# Fitting a minibinder to ribosomal protein bS6

A tyrosine on one of the target's strands offers a binder two kinds of grip: an aromatic ring to lean against and a hydroxyl for hydrogen bonding. It belongs to bS6, a protein of the small ribosomal subunit, here from Ignavibacteria.

Target sequence: MRRNNYESGVIINATLDDTQIDTIVAKFKELIASNGGDLKNTDLWGRKRLAYIIQKQKVGYYVFFRFEAPSEFILKLERMYKLDENILRFLTLKLDKYALGELEKQTANQALKAEPILETVIAETPEIPETPAAANGDVKEDDK

Starting 64-residue minibinder: SNELLKQMREAFKISSEPPDLKFSEKQRKRLKIYHDKAMDGEISFEEFFKIYKEIKEEAKREQQ

Computed backbone of the complex, before any changes:
């Protein structure tokens, strides 16, 4: 049973009231805990106007769960998201050591200065990132 | 070494409207098309971010 660190972003139907949204957030926290997961952080962005309509909704409630869990749990988590009609969109990412380090730095910095999270500055993407050499070695096990 | 993971997290967050910018109906449609393609892996996140930047700049000019 392999354990990995994950970040799972979810957009919840924001026509629900706060109590209903809290119930949904609690449901997924409980799902993580009861399936051997260790919830590390829950980041509530709150209600945000969507840039385009998703499932007939113009507003979404953004939640990000960061947790450690058995890898097989992710299939169950995403199936439960799909079955819940109030989940408009989700994305779950497996984190490696470097991504975890960057997230911990960001969390510490934000704790020093608590400002509303409007949107992460998007794309001061370098104009052309270097194409990595297509070496075979990137298949090594770096997911510890 | 996970620029891709950072890009994926940023792309997920882009579905929210910037607070200081209002997109036109055409811009919202274009954003949805390319955002969905990026989430499905049909285009890279880098390609999507370039398109998003163009949409933002266009919207800024239209608000002037």
């Amino acid at each position: 049973m392999r354990r990995n660190n994950y970040e799972s972003g979810v957009i919840i139907n924001a026509t629900l009231d706060d109590t209903q949204i809290d119930t949904i957030v609690a449901k997924f926290k409980e799902l993580i805990a009861s399936n051997g997961g260790d919830l590390k952080n829950t980041d509530l962005w709150g209600r945000k106007r969507l840039a385009y309509i998703i499932q007939k909704q113009k507003v979404g409630y953004y939640v990000f769960f960061r947790f450690e869990a058995p890898s097989e749990f992710i299939l169950k988590l995403e199936r439960m998201y799909k079955l819940d009609e109030n989940i408009l969109r989700f994305l779950t990412l497996k984190l490696d050591k470097y991504a975890l380090g960057e997230l911990e730095k960001q969390t510490a910095n934000q704790a020093l200065k608590a400002e509303p999270i409007l949107e992460t500055v998007i794309a001061e993407t370098p104009e052309i990132p270097e194409t990595p050499a297509a070496a075979n070695g990137d298949v090594k096990e770096d997911d510890k | 070494s996970n620029e891709l993971l950072k890009q994926m997290r940023e792309a997920f967050k882009i579905s929210s409207e910037p607070p200081d910018l209002k997109f036109s109906e055409k811009q919202r449609k274009r954003l949805k098309i390319y955002h969905d393609k990026a989430m499905d892996g049909e285009i890279s996140f880098e390609e999507f971010f370039k398109i998003y930047k163009e949409i933002k700049e266009e919207a800024k000019r239209e608000q002037q």

All structures and outcomes here are model predictions, so experiments might tell a different story.

That tyrosine, the target's Tyr62, meets Phe12 and Ser15 of the binder's first helix and Ser16 of the following loop. The binder's second helix rests against target Tyr52, and its third reaches target Ile122. Each mutant is made from, and compared with, the parent sequence, meaning the best design so far.

## 1. Would you expect H35A to help the binder engage the target?

Prediction: No, it should hinder engagement.

His35, on the binder's second helix, touches and hydrogen-bonds to target Tyr52 and Arg89. Alanine's methyl group cannot make those bonds, which may matter in this background, and the mutant has no reliable modelled placement. The starting design remains the parent sequence.

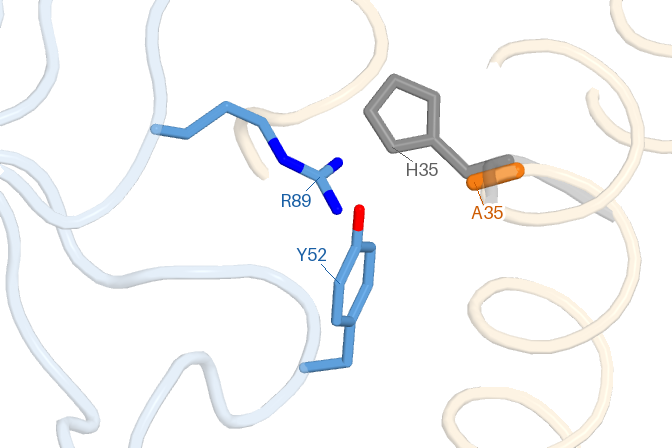
H35A on the earlier pose, with the old side chain gray, the new one orange and target Tyr52 and Arg89 blue. Dashes in these pictures mark polar contacts in a single prediction; the discussion ignores those that don't recur across predictions.

## 2. What do E10V, S16A, K53R and K56R do to affinity?

Prediction: They raise it greatly.

On the binder's third helix, Lys56 has no steady partner, whereas Arg56 forms a salt bridge with target Glu119 and lies against Ile122. Position 53 stays unengaged. On the first helix, Val10 meets target Val121, where Glu10 only grazed Ile122. In the loop, Ala16 preserves serine's contacts with target Lys48 and Tyr62, including a backbone hydrogen bond.

The binder also shifts: Lys13 reaches target Val121, Arg28 bonds to the backbone of target Leu50, and Phe49 meets target Pro126, while Leu31 slips off target Tyr52. A better grip around the target's helix is a plausible explanation, though no swap is isolated. All four enter the parent sequence.

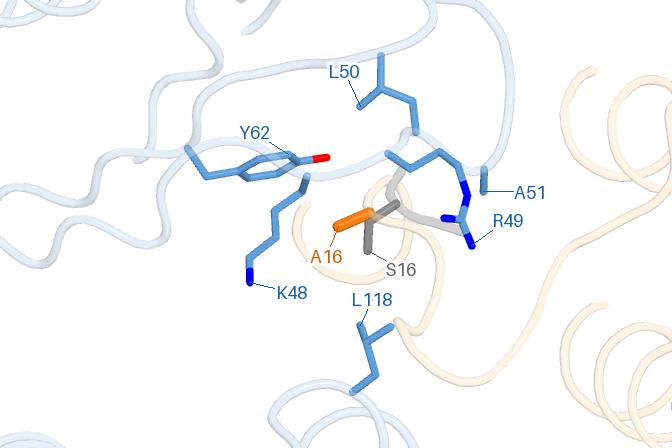
S16A beside target Lys48, Arg49 and Tyr62.

## 3. Is it true that A16H, K32R and R56A would leave binding unaffected?

Prediction: No, binding would drop sharply.

No dependable pose emerges. Alanine at binder position 56 cannot bridge to target Glu119, histidine may crowd the loop against target Lys48 and Tyr62, and Arg32 alters a second-helix contact with target Tyr52. Any could contribute, and none is kept.

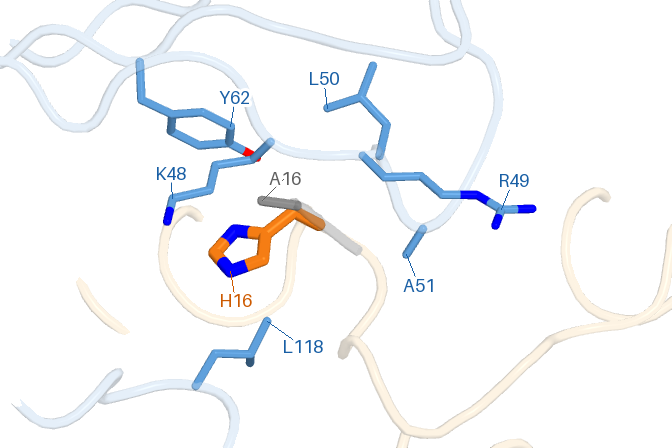
A16H near target Lys48, Ala51 and Tyr62.

## 4. Does N2E make the binder stickier?

Prediction: Yes, it should be stickier.

Asn2, at the start of the binder's first helix, hydrogen-bonds to target Asp96. Glutamate instead puts two negative charges together, so this contact does not explain the gain. Changes elsewhere might: binder Lys13 forms a salt bridge with target Glu7 and binder Pro19 meets target Glu115, although binder Phe49 leaves target Pro126. N2E joins the parent sequence.

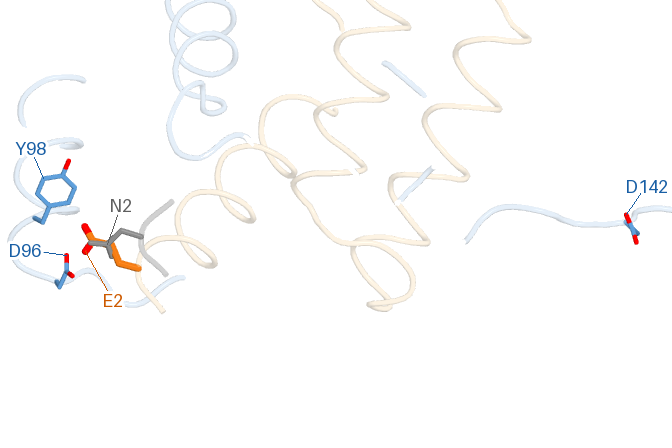
N2E with target Asp96, Tyr98 and Asp142.

## 5. Do M8Q, V10L, P19Y and R53A leave affinity intact?

Prediction: No, affinity drops steeply.

In the parent sequence, Met8, Val10 and Pro19 touch target Leu91, Val121 and Glu115, respectively, and Arg53 now hydrogen-bonds to the backbone of target Pro126. The swaps make one greasy contact polar, enlarge two side chains and remove a hydrogen-bond donor. With no trustworthy pose, the cause stays unclear, and all four are discarded.

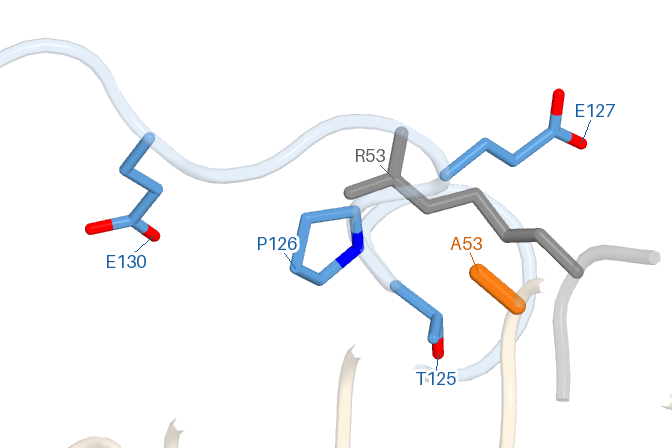
R53A near target Thr125, Pro126 and Glu127.

## 6. Do L5I, K13E and L31I damage the interface?

Prediction: Yes, binding likely suffers badly.

In a shifted pose, the binder's Ile5 keeps target Leu93 and adds Leu95 and Ala99, while its Ile31 sits against target Tyr52, which leucine only brushed. Binder Glu13 still touches target Trp45 and trades Phe64 for Leu118, but the salt bridge to target Glu7 is gone. Charge reversal is a reasonable suspect, though it is not tested alone. The parent sequence stands.

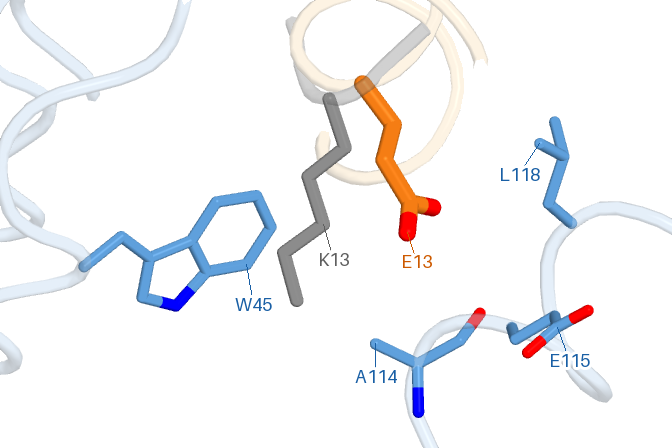
K13E near target Trp45 and Leu118, with the old binder laid onto the new pose.

## 7. Would you expect E17Q, P18Q and F49G to help engagement?

Prediction: No, they should hinder it severely.

The binder's Glu17 lies along target Arg49, backbone bonded to backbone, while its Pro18 skims target Leu118 and its Phe49 rests on target Thr125. The mutant gives up a charge, a rigid loop residue and an aromatic ring together, and glycine may also loosen the third helix. Its placement is uncertain, and nothing carries forward.

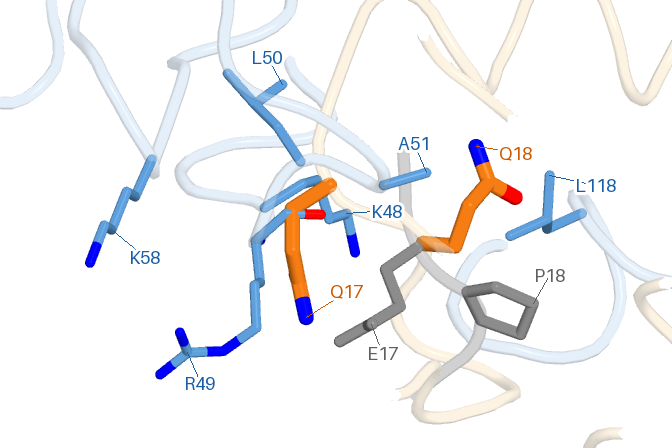
E17Q and P18Q on the earlier pose, near target Arg49 and Leu118.

## 8. What does L5V do to affinity?

Prediction: It lowers it greatly.

Leu5, on the binder's first helix, touches target Leu93, whereas the shorter valine meets target Leu103 in a shifted pose. Despite new contacts elsewhere, binder Arg9 leaves Leu93 and binder Lys13 loses its bridge to target Glu7. The rearrangement may matter more than valine itself. The parent sequence is unchanged.

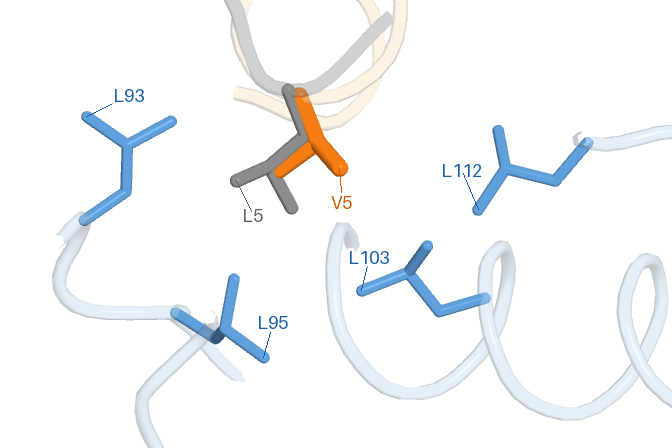
L5V near target Leu93 and Leu103, with the old binder laid onto the new pose.

## 9. Is it true that R28K would leave binding unaffected?

Prediction: No, binding would fall a long way.

Arg28, on the binder's second helix, hydrogen-bonds to the backbone of target Leu50 and touches Ala51. Lysine preserves the charge but yields no convincing complex, suggesting that arginine's reach and flat hydrogen-bonding tip matter. Arg28 stays.

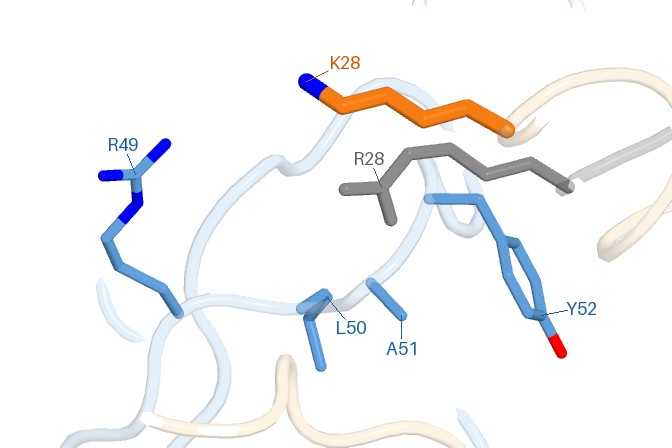
R28K beside target Arg49, Leu50 and Ala51.

## 10. Does H35R make the binder stickier?

Prediction: No, it should be far less sticky.

The binder's His35 hydrogen-bonds to target Tyr52 and Arg89. Arginine would bring a long, positive side chain close to the positive Arg89. Repulsion or crowding is plausible, though there is no reliable pose to check. The swap is dropped.

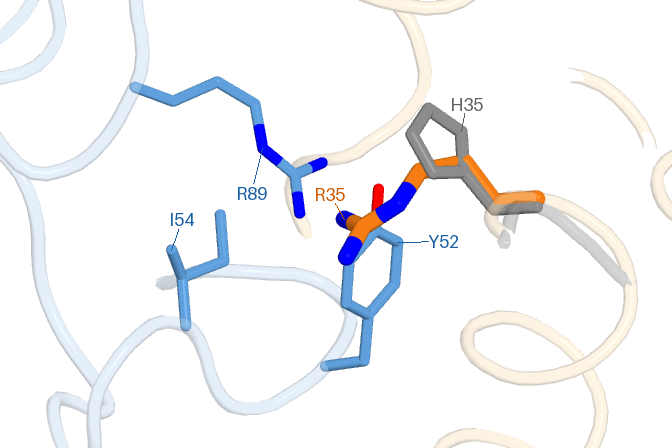
H35R on the earlier pose, with target Tyr52, Ile54 and Arg89.

## 11. Do L4K, L5V and H35A leave affinity intact?

Prediction: Affinity actually increases.

The binder's Val5 keeps the contact with target Leu93. Its Ala35 gives up histidine's hydrogen bonds but still touches target Tyr52, now joined by binder Leu31, while binder Arg28 leaves target Ala51. Position 4, on the first helix, has no lasting target contact before or after.

L5V and H35A each fare worse alone, the latter in the starting design, so their effects appear to depend on context. Lysine may suit an exposed position better than leucine, but the contacts do not explain the reversal. All three enter the parent sequence.

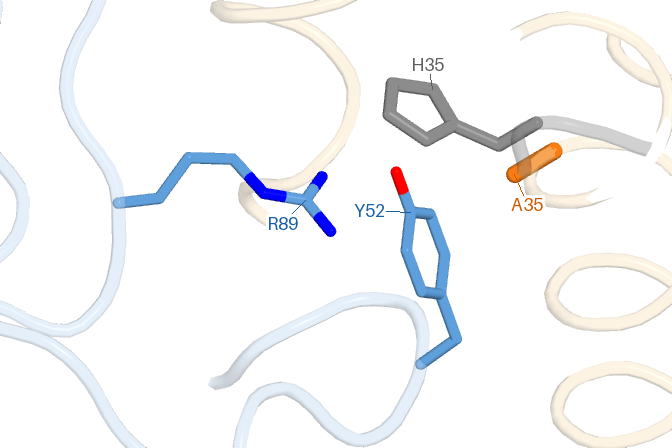
H35A beside target Tyr52 and Arg89.

## 12. Do F12W, A16T, L21E and R56K damage the interface?

Prediction: Yes, binding likely suffers heavily.

The binder's Phe12 nestles among target strand residues including Ile11, Tyr62, Phe64 and Leu91, where tryptophan may be too large. Thr16 adds a branch to the binder's loop, and Lys56 may weaken the link to target Glu119. The loop's Leu21 has no steady contact to lose. The mutant finds no clear placement and is set aside.

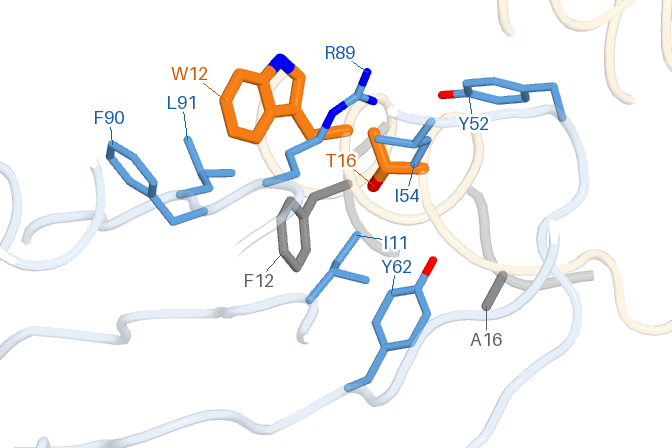
F12W and A16T on the earlier pose, with target Ile11, Tyr62 and Leu91.

## 13. Would you expect I33Y to help engagement?

Prediction: No, engagement seems about the same.

Ile33, on the binder's second helix, has no regular partner. Tyrosine reaches Val139 near the end of the target chain, and the pose shifts. Such a peripheral contact may be worth little, and the parent sequence keeps isoleucine.

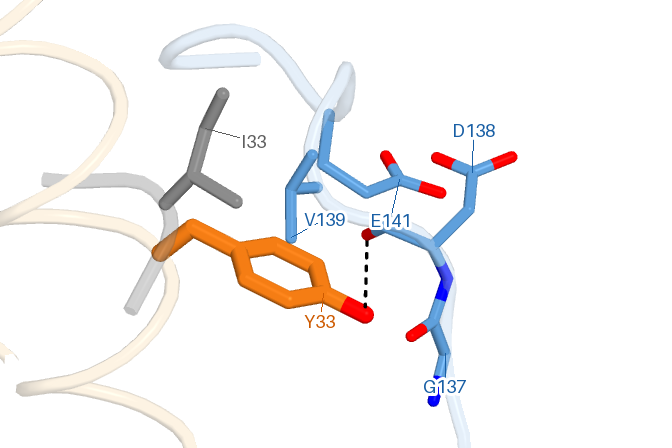
I33Y near target Asp138, Val139 and Glu141.

## 14. What does A16F do to affinity?

Prediction: It lowers it sharply.

The binder's Ala16 tucks against target Lys48 and Tyr62, and phenylalanine leaves no credible pose. Limited room is the likely reason, consistent with the mutants carrying histidine or threonine here. Alanine stays.

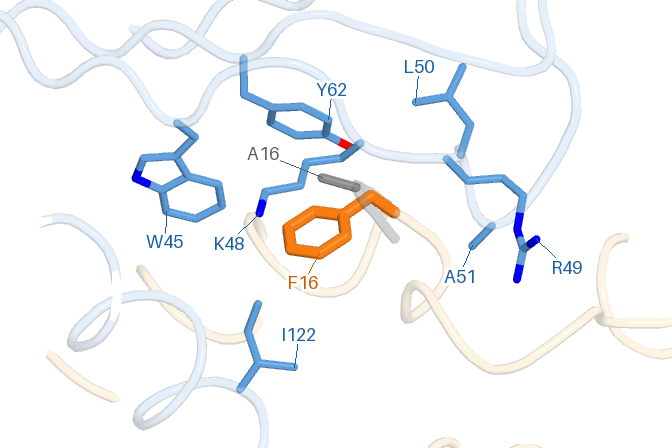
A16F among target Trp45, Lys48 and Tyr62.

## 15. Is it true that E17L would leave binding unaffected?

Prediction: No, binding would drop greatly.

Leucine could in principle keep the binder loop's backbone bond to target Arg49, yet the mutant cannot be placed with confidence. Glutamate's negative charge may help hold the loop beside that arginine, although their salt bridge in the starting design is absent from the parent sequence. Glu17 is retained.

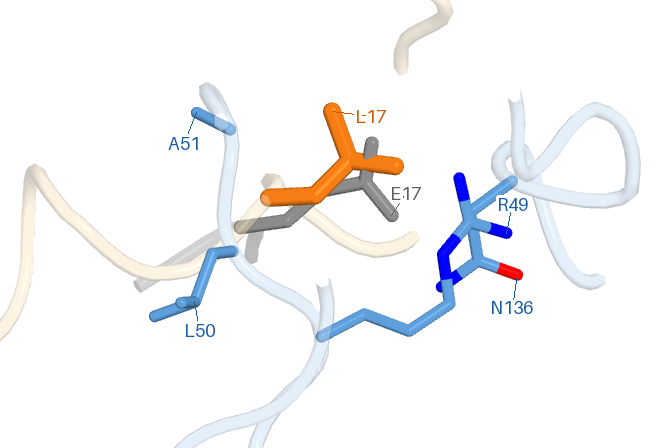
E17L beside target Arg49, Leu50 and Ala51.

## 16. Do K6G, S15Y, F23W and L31Y make the binder stickier?

Prediction: No, it should be much less sticky.

The binder's Ser15 hydrogen-bonds to target Ala51 and Tyr62, and its Phe23 and Leu31 also gather around Ala51. Enlarging all three may overcrowd that patch. Binder Lys6 only grazes target Tyr98, but glycine could destabilize the first helix. No firm pose separates these possibilities, and the swaps are discarded.

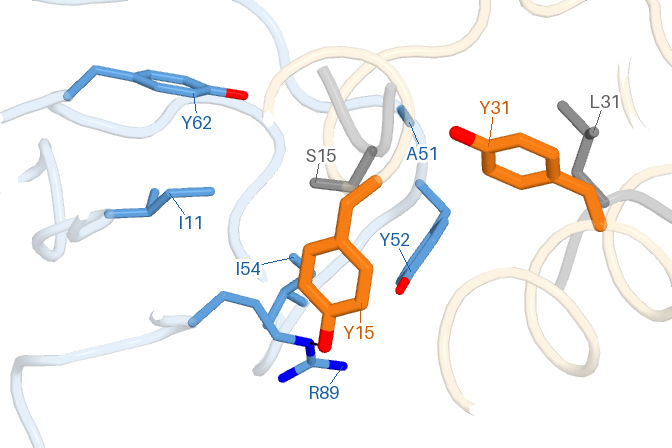
S15Y and L31Y with target Ala51, Tyr52 and Tyr62.

## What this target wants

The best design is mutant 11, predicted to bind far better than the start. It carries N2E, L4K, L5V, E10V, S16A, H35A, K53R and K56R.

Final sequence: SEEKVKQMRVAFKISAEPPDLKFSEKQRKRLKIYADKAMDGEISFEEFFKIYREIREEAKREQQ

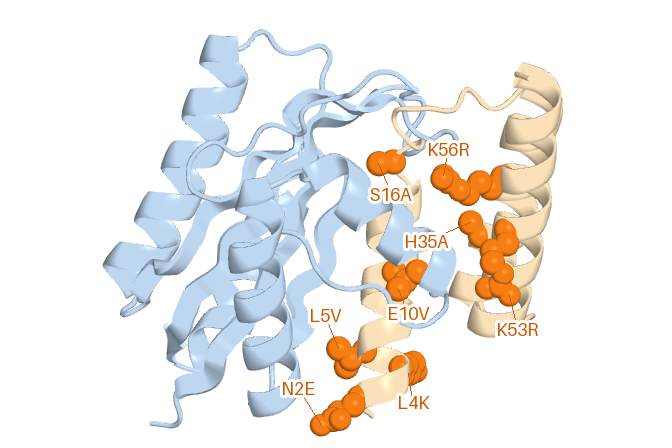
The final complex, with the target pale blue, the binder pale orange and side chains that differ from the start as orange spheres.

The predictions favor a hydrophobic first-helix face on the target's strands, with binder Phe12 at its center and Met8 and Val5 alongside. They favor small residues at binder positions 15 and 16, followed by glutamate at 17, letting the backbone bond to target Ala51, Tyr62 and Arg49. Arginine is preferred at binder position 28, reaching the backbone of target Leu50, and appears useful at 56, pairing with target Glu119. Binder Leu31, Lys32 and Ala35 surround target Tyr52.

The predictions argue against bulk at binder position 16, leucine at 17, lysine at 28 and arginine at 35. Less directly, they discourage enlarging positions 12 and 15 or making 13 acidic. Val5 and Ala35 are favored only as a package with Lys4, so those swaps are best judged together.